Acyl carrier protein, the small bacterial protein that holds growing fatty acid chains, posed a problem of mixed chemistry. The site set exposed hydrophobic side chains among acidic, basic and neutral polar groups, spread over helices and loops. An antibody Fv had to cover the greasy patches without burying their polar neighbours unpaired.

The target sequence was: MTKEEVLGKVVEILKKYSKADVAEDAIKMETTILDDLKVNSARLVDIVLDFEDTFDIEVEDDDADKVRTVGDGVELILAKI

The starting Fv was: VH: QVQLQESGPGLVKPSETLSLTCTVSGYSVSYGFWHWVRQAPGKGLEWLGVIQGGESTLYNTPFTSRLTISVDTSKNQFSLKLSSVTAADTAVYYCARDGPVIGFHWGQGTLVTVSS VL: EIVLTQSPDFQSVTPKEKVTITCRASQSVENGLHWYQQKPDQSPKLLIKHASELVSGIPSRFSGSGSGTDFTLTINSLEAEDAATYYCQQNNQLPVTFGQGTKLEIK

Folding the sequences together gives this model.
């Protein structure tokens, strides 16, 4: 998968759990999960499960804790596919 | 095992800044979500705010003008500063870690009294 | 912000009885509701996470149920050591909020 394809799917997943009113096309690599998307730590479990299912990968809890921005999520996935 | 320990002055004068530090061991403060919660004597729990990854913060609405949460990675600590305190800020202050698997893991708490 | 309302505020109970405590959210929190026990002069202790998941090391007499807006903590066959204040917490959305607490005393 290309970086652009991964980004598209990551944005779709994060949008499911975001409590922010943000247009999908306004979400970029530098967009923060907490500040910009208002995604809290409890939702990380659901996000990780969706990442694992969507990309057929395994994500460790330590890896999940390192994800602060959308770009961090994309790079995590690219390292494991 | 992650351990959290609050430290700071137990007495703060009105109008001054309450400053607390949470020392973290067994995990890097650079990762995950780090919270401050307080409990006034005889009252319930009140969430103050959270910091993720050192700089990404979100504060409870009543505190947005007075509260700062920050991280010191060299000491593996995160801190709370609450400006312009009054007697209403007298409480036990807890630091806590939250993560996808473990839920809130709390420090022991430290009482801060705001008094002349 | 999501308001959590616990019921009852206070209950005096006999050992070995079944105790139920309810928590109602002002809007859906899905399964993002957690239960804590707090004894005097101690920090809160997590009992149940995600509405119904018993935390490792917590006695099996504790259980949780519910989703959305209505949640229940149950203590089957109350022990004397269960005298404490119990709080529900939601972290489905920020700010994190807590119920007002339910104090259990032993008769």
């Amino acid at each position: 998968m290309t970086k652009e394809e991964v980004l598209g799917k990551v944005v779709e997943i994060l949008k499911k759990y975001s409590k922010a009113d943000v247009a999908e096309d306004a979400i970029k690599m530098e967009t923060t999960i907490l500040d910009d998307l208002k995604v809290n730590s409890a939702r990380l479990v659901d996000i990780v499960l969706d990442f694992e299912d969507t990309f057929d990968i395994e994500v460790e809890d330590d890896d999940a804790d390192k994800v602060r921005t959308v770009g961090d999520g994309v790079e995590l996935i690219l390292a494991k596919i | 095992q992650v351990q959290l320990q609050e430290s700071g002055p137990g007495l703060v004068k009105p109008s001054e800044t309450l400053s607390l530090t949470c020392t973290v061991s067994g995990y890097s403060v650079s990762y995950g979500f780090w919270h401050w919660v307080r409990q006034a004597p005889g009252k319930g729990l009140e969430w103050l705010g959270v910091i993720q990854g050192g700089e990404s913060t979100l504060y409870n609405t009543p505190f947005t003008s007075r509260l700062t949460i920050s991280v010191d990675t060299s000491k593996n600590q995160f801190s709370l500063k609450l400006s312009s305190v009054t007697a209403a800020d007298t409480a036990v202050y807890y630091c806590a870690r939250d993560g996808p698997v473990i839920g809130f893991h709390w420090g022991q708490g430290t009482l801060v009294t705001v008094s002349s | 912000e999501i308001v959590l309302t616990q019921s009852p505020d206070f209950q005096s109970v006999t050992p070995k009885e079944k105790v139920t405590i309810t928590c109602r959210a002002s809007q859906s929190v899905e399964n993002g509701l957690h239960w804590y026990q707090q004894k005097p002069d101690q920090s809160p202790k997590l009992l149940i996470k995600h509405a119904s998941e018993l935390v490792s090391g917590i006695p099996s007499r504790f259980s949780g149920s519910g989703s959305g807006t209505d949640f229940t903590l149950t203590i089957n066959s109350l022990e004397a050591e269960d005298a404490a204040t119990y709080y529900c917490q939601q972290n489905n959305q920020l700010p994190v909020t807590f119920g007002q607490g339910t104090k259990l005393e032993i008769k």

Every structure and outcome here came from computational prediction, and none was measured in a laboratory. Binder residues are marked heavy or light and numbered sequentially along each chain, without an antibody numbering scheme.

The first variant made the change heavy D98→G in CDR-H3, where the aspartate had rested against target S41 and hydrogen bonded to it. The predicted interface was worse than that of the starting design, which was retained. The variant could not be placed reliably on the target, but glycine has no side chain to accept that bond, which was a plausible cost.

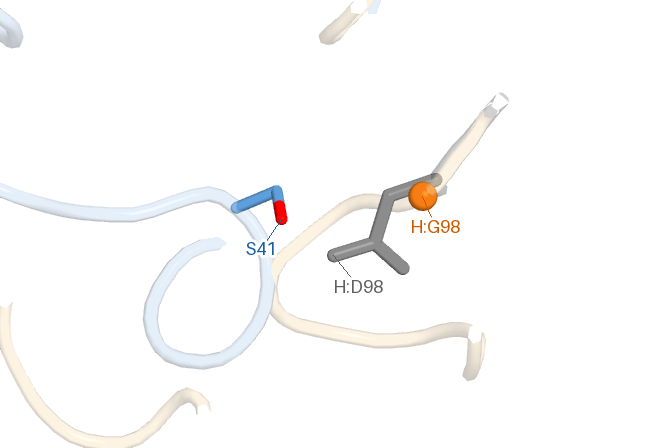
Heavy D98→G near target S41, with the variant laid onto the earlier pose, the old side chain in gray, the new residue in orange and the target in blue. Here and below, any dashes link polar atoms that lie close in one sampled model; the text goes by what most predictions agree on, which may be fewer bonds.

Light L94→W replaced a CDR-L3 leucine that had leaned on target N40. The binder was predicted to be far tighter than the start, and the change was kept. The tryptophan reached target L34, K38 and N40 and hydrogen bonded to the backbone of target V39, while heavy L58 also met target L34. The indole probably suited this mixed patch by offering both a broad nonpolar face and a hydrogen bond donor.

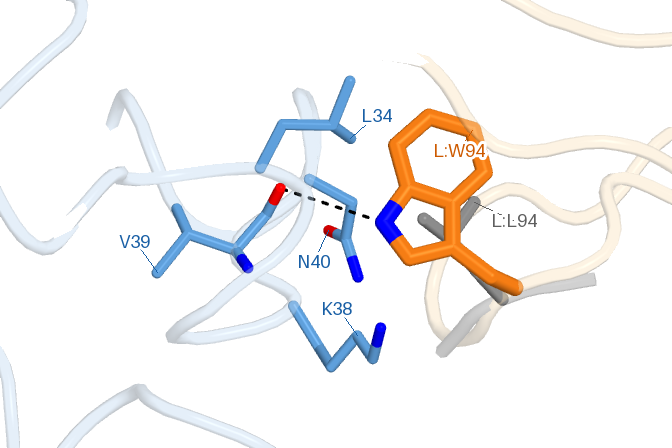
Light L94→W with target L34, K38, V39 and N40.

Heavy Y27→K came together with light N91→L. The CDR-H1 tyrosine had touched and hydrogen bonded to target D65, and the CDR-L3 asparagine had bonded to target S41 and, through its backbone, target N40. With both changes included, the binder was expected to fall far short of the best design so far. The lysine formed a salt bridge with target D62 instead, and the leucine kept only the backbone bond. Either lost hydrogen bond could have mattered.

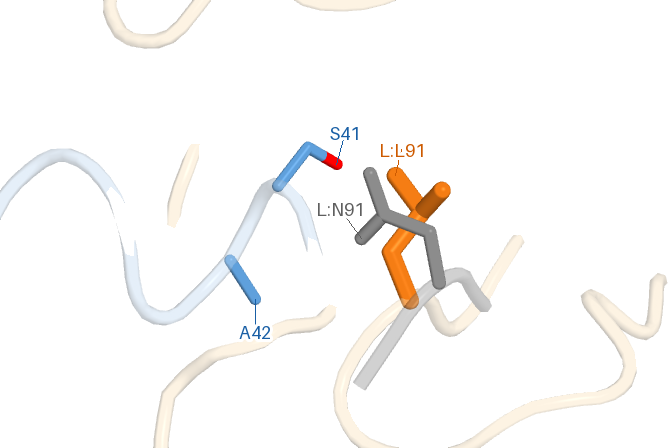
Light N91→L beside target S41 and A42.

Heavy S56→G and heavy R97→H altered a CDR-H2 serine lying against target L34 and a CDR-H3 arginine paired with target D65. Modelled engagement was comparable to that of the best design so far, and the pair was not kept. The glycine only grazed target L34 and D35, and the histidine held no lasting contact. Heavy F33 gained target N40, and the light N92 backbone bonded to target R43, so the salt bridge was perhaps either dispensable or compensated.

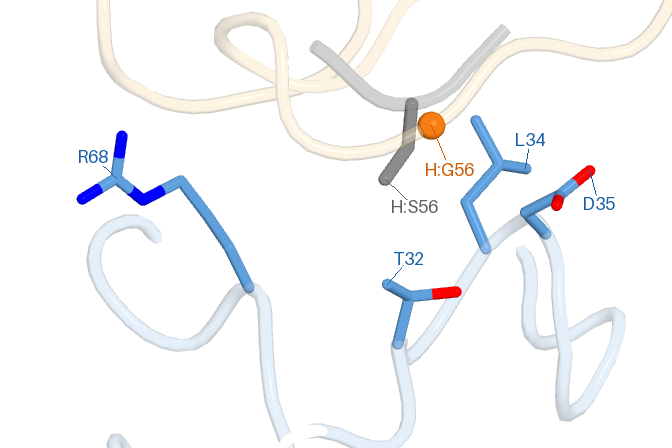
Heavy S56→G with target T32, L34, D35 and R68.

In CDR-H2, heavy G53→S was paired with heavy L58→F. The glycine had brushed target R68, and the leucine had covered target L34 and K38. The computed interface was far worse than that of the best design so far. No dependable pose emerged, so contacts could not explain the result or assign it to either change.

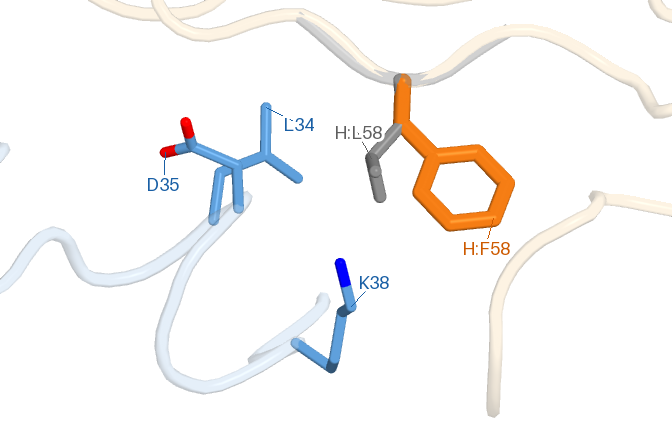
Heavy L58→F near target L34, D35 and K38, with the variant laid onto the earlier pose.

Light G32→W changed a CDR-L1 glycine that had made no consistent contact with the target. The prediction was a tighter binder than the best design so far, and the change was carried forward. The tryptophan lay across target A42, R43 and D46, while heavy F33 picked up target N40 and the light N92 backbone bonded to target R43. The large ring probably helped by covering more of this helix.

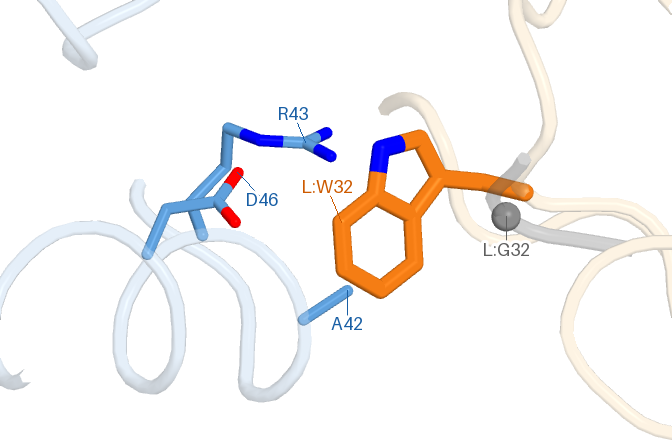
Light G32→W with target A42, R43 and D46.

Heavy G32→D replaced a CDR-H1 glycine whose backbone had hydrogen bonded to that of target D65. With this change, the binder was expected to underperform the best design so far. The backbone bond survived and heavy P100 gained target A64, but the new carboxylate sat against target D65. Repulsion between the two acids was the likely penalty.

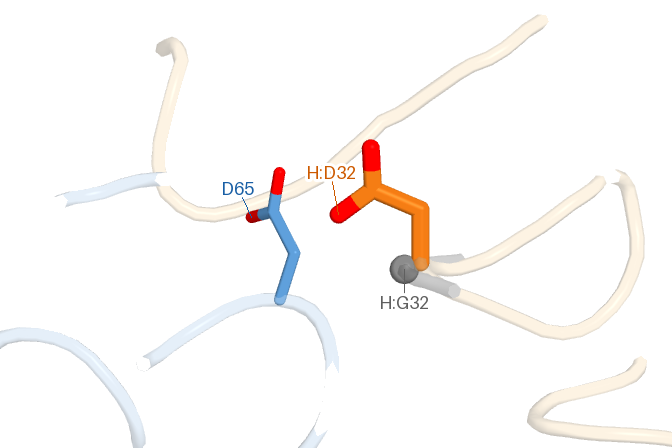
Heavy G32→D beside target D65.

Heavy G53→Q revisited the glycine that had skimmed target R68. Predicted engagement was reduced relative to the best design so far. The glutamine's backbone bonded to target R68 and heavy L58 gained target K38, so the contacts did not account for the loss. Since the variant with serine here had also fared poorly, the loop may have depended on glycine's small size or backbone freedom.

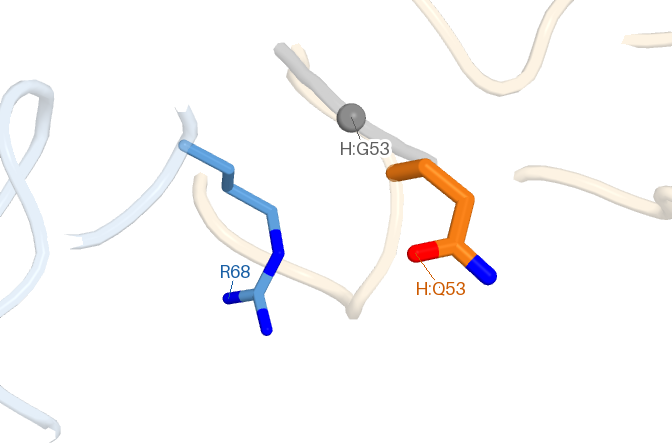
Heavy G53→Q beside target R68.

Heavy Q52→V shortened a CDR-H2 residue that had touched target L34 and R68 and hydrogen bonded to the backbone of target V67. The modelled interface was worse than that of the best design so far. Valine kept only target L34, and the pose shifted. Heavy Y31 and F33 found new contacts, but heavy Y27 and G32 lost their bonds to target D65, suggesting that the glutamine had helped hold the heavy chain in register.

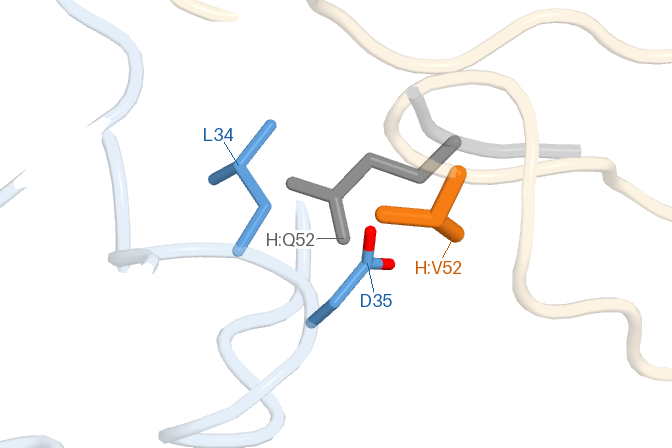
Heavy Q52→V near target L34 and D35, with the old binder laid onto the new pose.

Heavy Y27→F removed the hydroxyl from a tyrosine that had rested on target D65 and, at this stage, hydrogen bonded to both target D62 and D65. Binding was predicted to be looser than for the best design so far. The ring still met target D65, but both bonds were gone, which pointed to the hydroxyl as a useful partner for these acids.

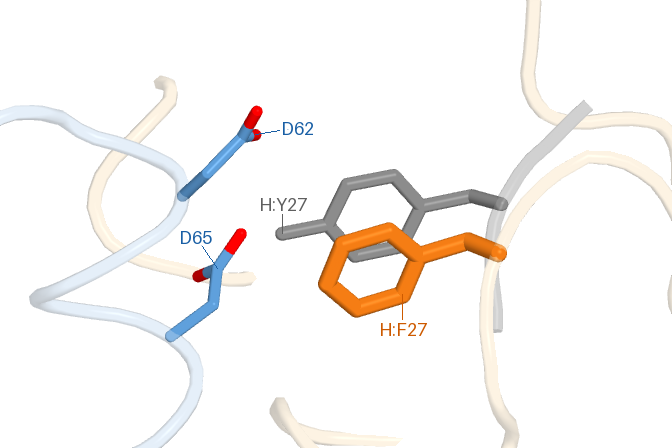
Heavy Y27→F with target D62 and D65.

Heavy E55→V was combined with light Q93→D. The CDR-H2 glutamate had lacked a stable target contact, and the CDR-L3 glutamine had lain against target K19. With the pair included, the binder was expected to outbind the best design so far, and both were kept. The valine settled against target T32 and R68, and the aspartate added a salt bridge to target K19. Heavy S56 moved from target L34 to T32, the heavy S30 backbone bonded to target R68, and heavy P100 left target D65. Packing, charge pairing or both could have supplied the gain.

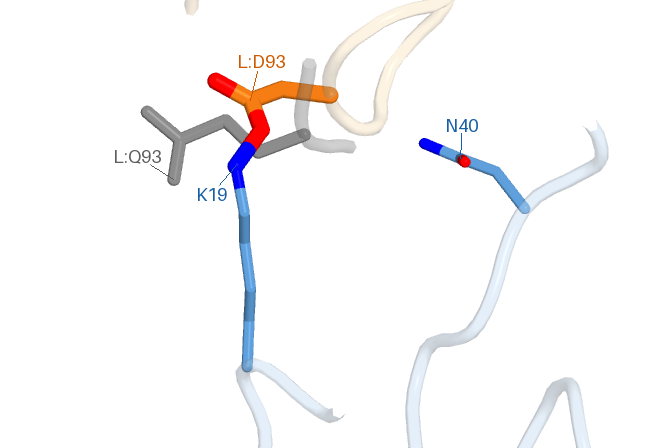
Light Q93→D with target K19 and N40.

Heavy F33→N accompanied light N91→F. The CDR-H1 phenylalanine had spanned target L34, N40 and S41, and the light asparagine had bonded to target N40 and S41. Computed engagement was greatly reduced relative to the best design so far. Heavy N33 made only a hydrogen bond to target S41, while light F91 kept its backbone bond but merely touched that serine. Heavy S30, Y31 and Q52 each lost a contact. The aromatic and polar roles seemed not to be interchangeable, though neither change was isolated.

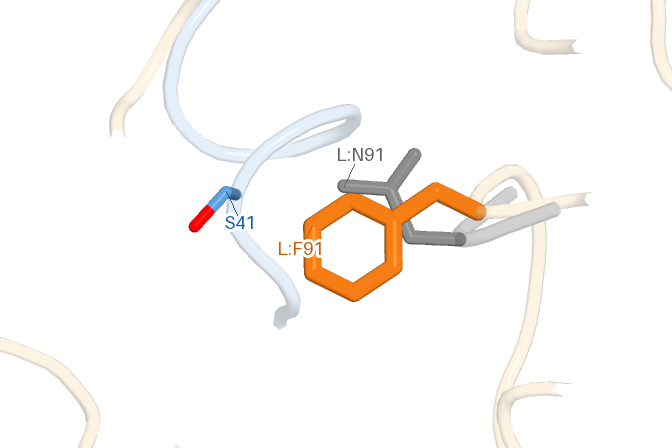
Light N91→F beside target S41.

Heavy Y27→F was then joined by light W32→Y. The heavy tyrosine had touched and bonded to target D65, and the tryptophan had by now come to lie on target A42 and V45. The predicted interface was far worse than that of the best design so far. Heavy F27 lost the hydrogen bond. Light Y32 met target A42 and R43 and bonded to target D46, while light N92 lost its backbone bond to target R43. The heavy change alone had cost less in an earlier background, suggesting that the light change contributed.

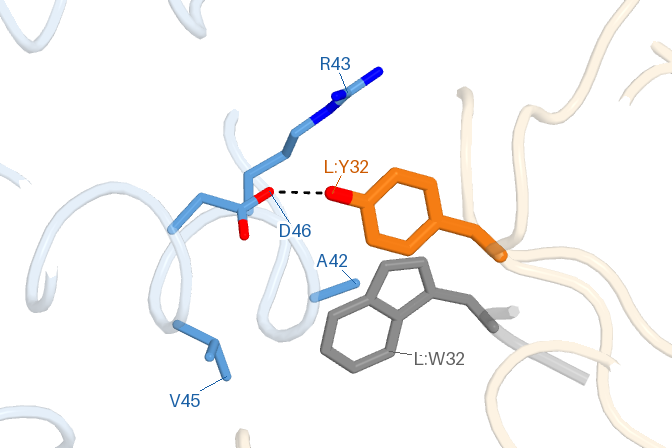
Light W32→Y with target A42, R43, V45 and D46.

Heavy S56→Y came with light N91→Y. The serine had touched target T32 and D35, bonding to the latter's backbone, and the asparagine had held target N40 and S41. The binder was predicted to be looser than the best design so far. Heavy Y56 spread over target T32, L34, R68 and T69, and light Y91 preserved both hydrogen bonds, but heavy S30 and V55 lost target R68. Crowding of those neighbours was one possible cause, and bulk at light 91 was another.

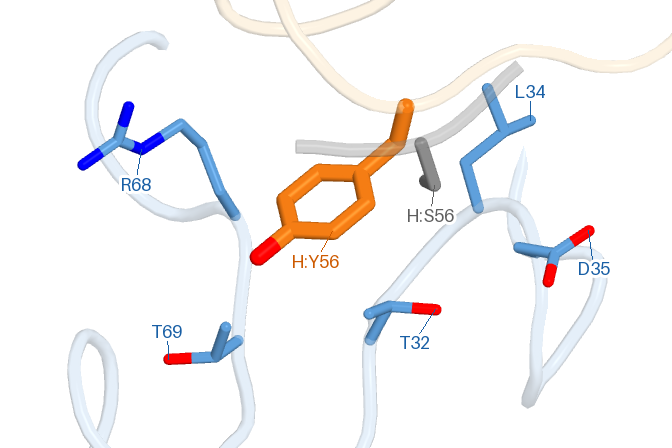
Heavy S56→Y with target T32, L34, D35, R68 and T69.

Light W32→Y was also made alone, replacing the indole that had covered target A42 and V45. With this change, the binder was expected to trail the best design so far by a wide margin. Tyrosine again met target A42 and R43 and bonded to target D46, and heavy F33 gained target L44. These contacts apparently could not repay the loss of target V45 and of the light N92 backbone bond to target R43.

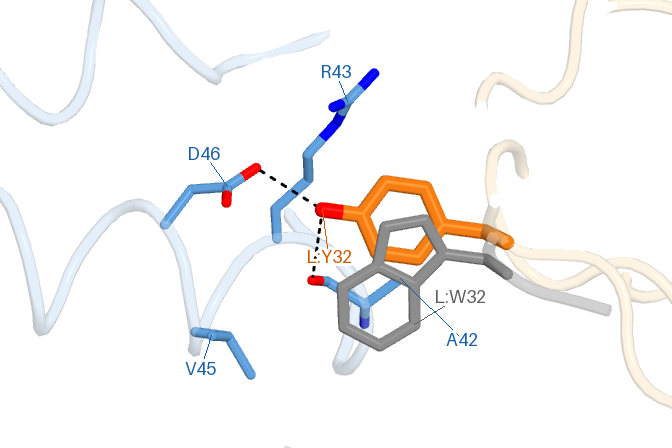
The single change light W32→Y beside target A42, R43, V45 and D46.

Heavy V101→G was paired with light N92→D. The CDR-H3 valine had scarcely reached target D61, while the CDR-L3 asparagine had bonded to target N40 and R43 through its backbone and to target R43 through its side chain. Predicted engagement improved on the best design so far, and both changes were kept. The aspartate retained the backbone bonds and formed a salt bridge with target R43. The glycine lightly brushed target S41 and V45, and heavy F33 and P100 gained target L44. Both the charge pair and a closer loop fit were plausible contributors.

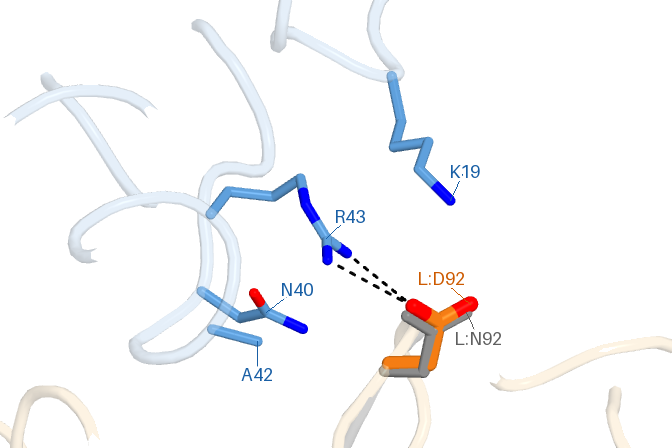
Light N92→D with target K19, N40, A42 and R43.

Heavy Y31→N and heavy S56→G trimmed a CDR-H1 tyrosine lying along target D65, K66 and R68 and a serine touching target T32. The modelled interface was about equal to that of the best design so far, which stood. The asparagine still met target D65 and K66, and the glycine grazed target L34 and D35. Neither original side chain appeared essential.

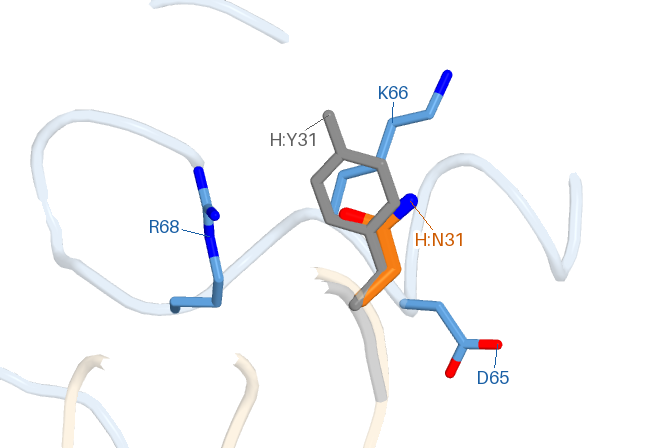
Heavy Y31→N with target D65, K66 and R68.

Heavy S56→E put an acid in place of the serine that had rested on target T32. Binding was predicted to be on par with the best design so far, and serine stayed. The glutamate touched target T32 and L34 and formed a salt bridge with target R68, but it also approached target D35, and heavy S30, F33 and V50 each lost a contact. Those losses and the nearby like charge probably offset the new attraction.

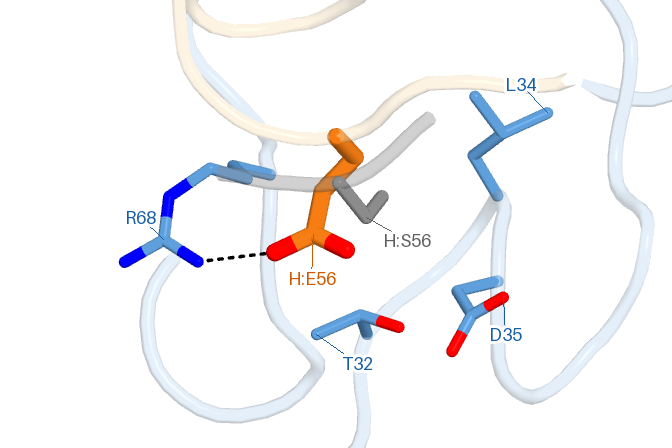
Heavy S56→E with target T32, L34, D35 and R68.

The best design overall carried heavy E55→V and V101→G with light G32→W, N92→D, Q93→D and L94→W. It was predicted to bind far better than the start, and its interface was modelled with confidence.

Its sequence was: VH: QVQLQESGPGLVKPSETLSLTCTVSGYSVSYGFWHWVRQAPGKGLEWLGVIQGGVSTLYNTPFTSRLTISVDTSKNQFSLKLSSVTAADTAVYYCARDGPGIGFHWGQGTLVTVSS VL: EIVLTQSPDFQSVTPKEKVTITCRASQSVENWLHWYQQKPDQSPKLLIKHASELVSGIPSRFSGSGSGTDFTLTINSLEAEDAATYYCQQNDDWPVTFGQGTKLEIK

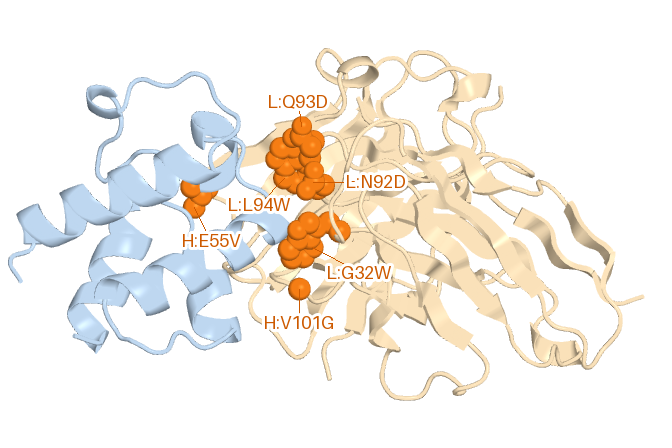
The whole final complex, with the target in pale blue, the binder in pale orange and side chains that differ from the start as orange spheres.

Taken together, the predictions favored two tryptophans on the light chain, with light W94 over target L34 and the K38 to N40 loop, and light W32 on target A42 and V45. They also favored acids at light 92 and 93, facing target R43 and K19, although these shared their credit with heavy G101 and V55 respectively. On the heavy chain they favored specific hydrogen bonding groups: the heavy Y27 hydroxyl for target D65, the heavy Q52 amide for the backbone of target V67, and the heavy D98 carboxylate for target S41. An aromatic ring at heavy 33 and a small polar residue at light 91 looked worth preserving, on the evidence of paired changes only. Heavy 31, 56 and 97 seemed more forgiving.

The predictions disfavored an acid at heavy 32 beside target D65, side chains in place of glycine at heavy 53, and tyrosine as a substitute for tryptophan at light 32. They also gave little reward for added contacts that came at the expense of existing hydrogen bonds.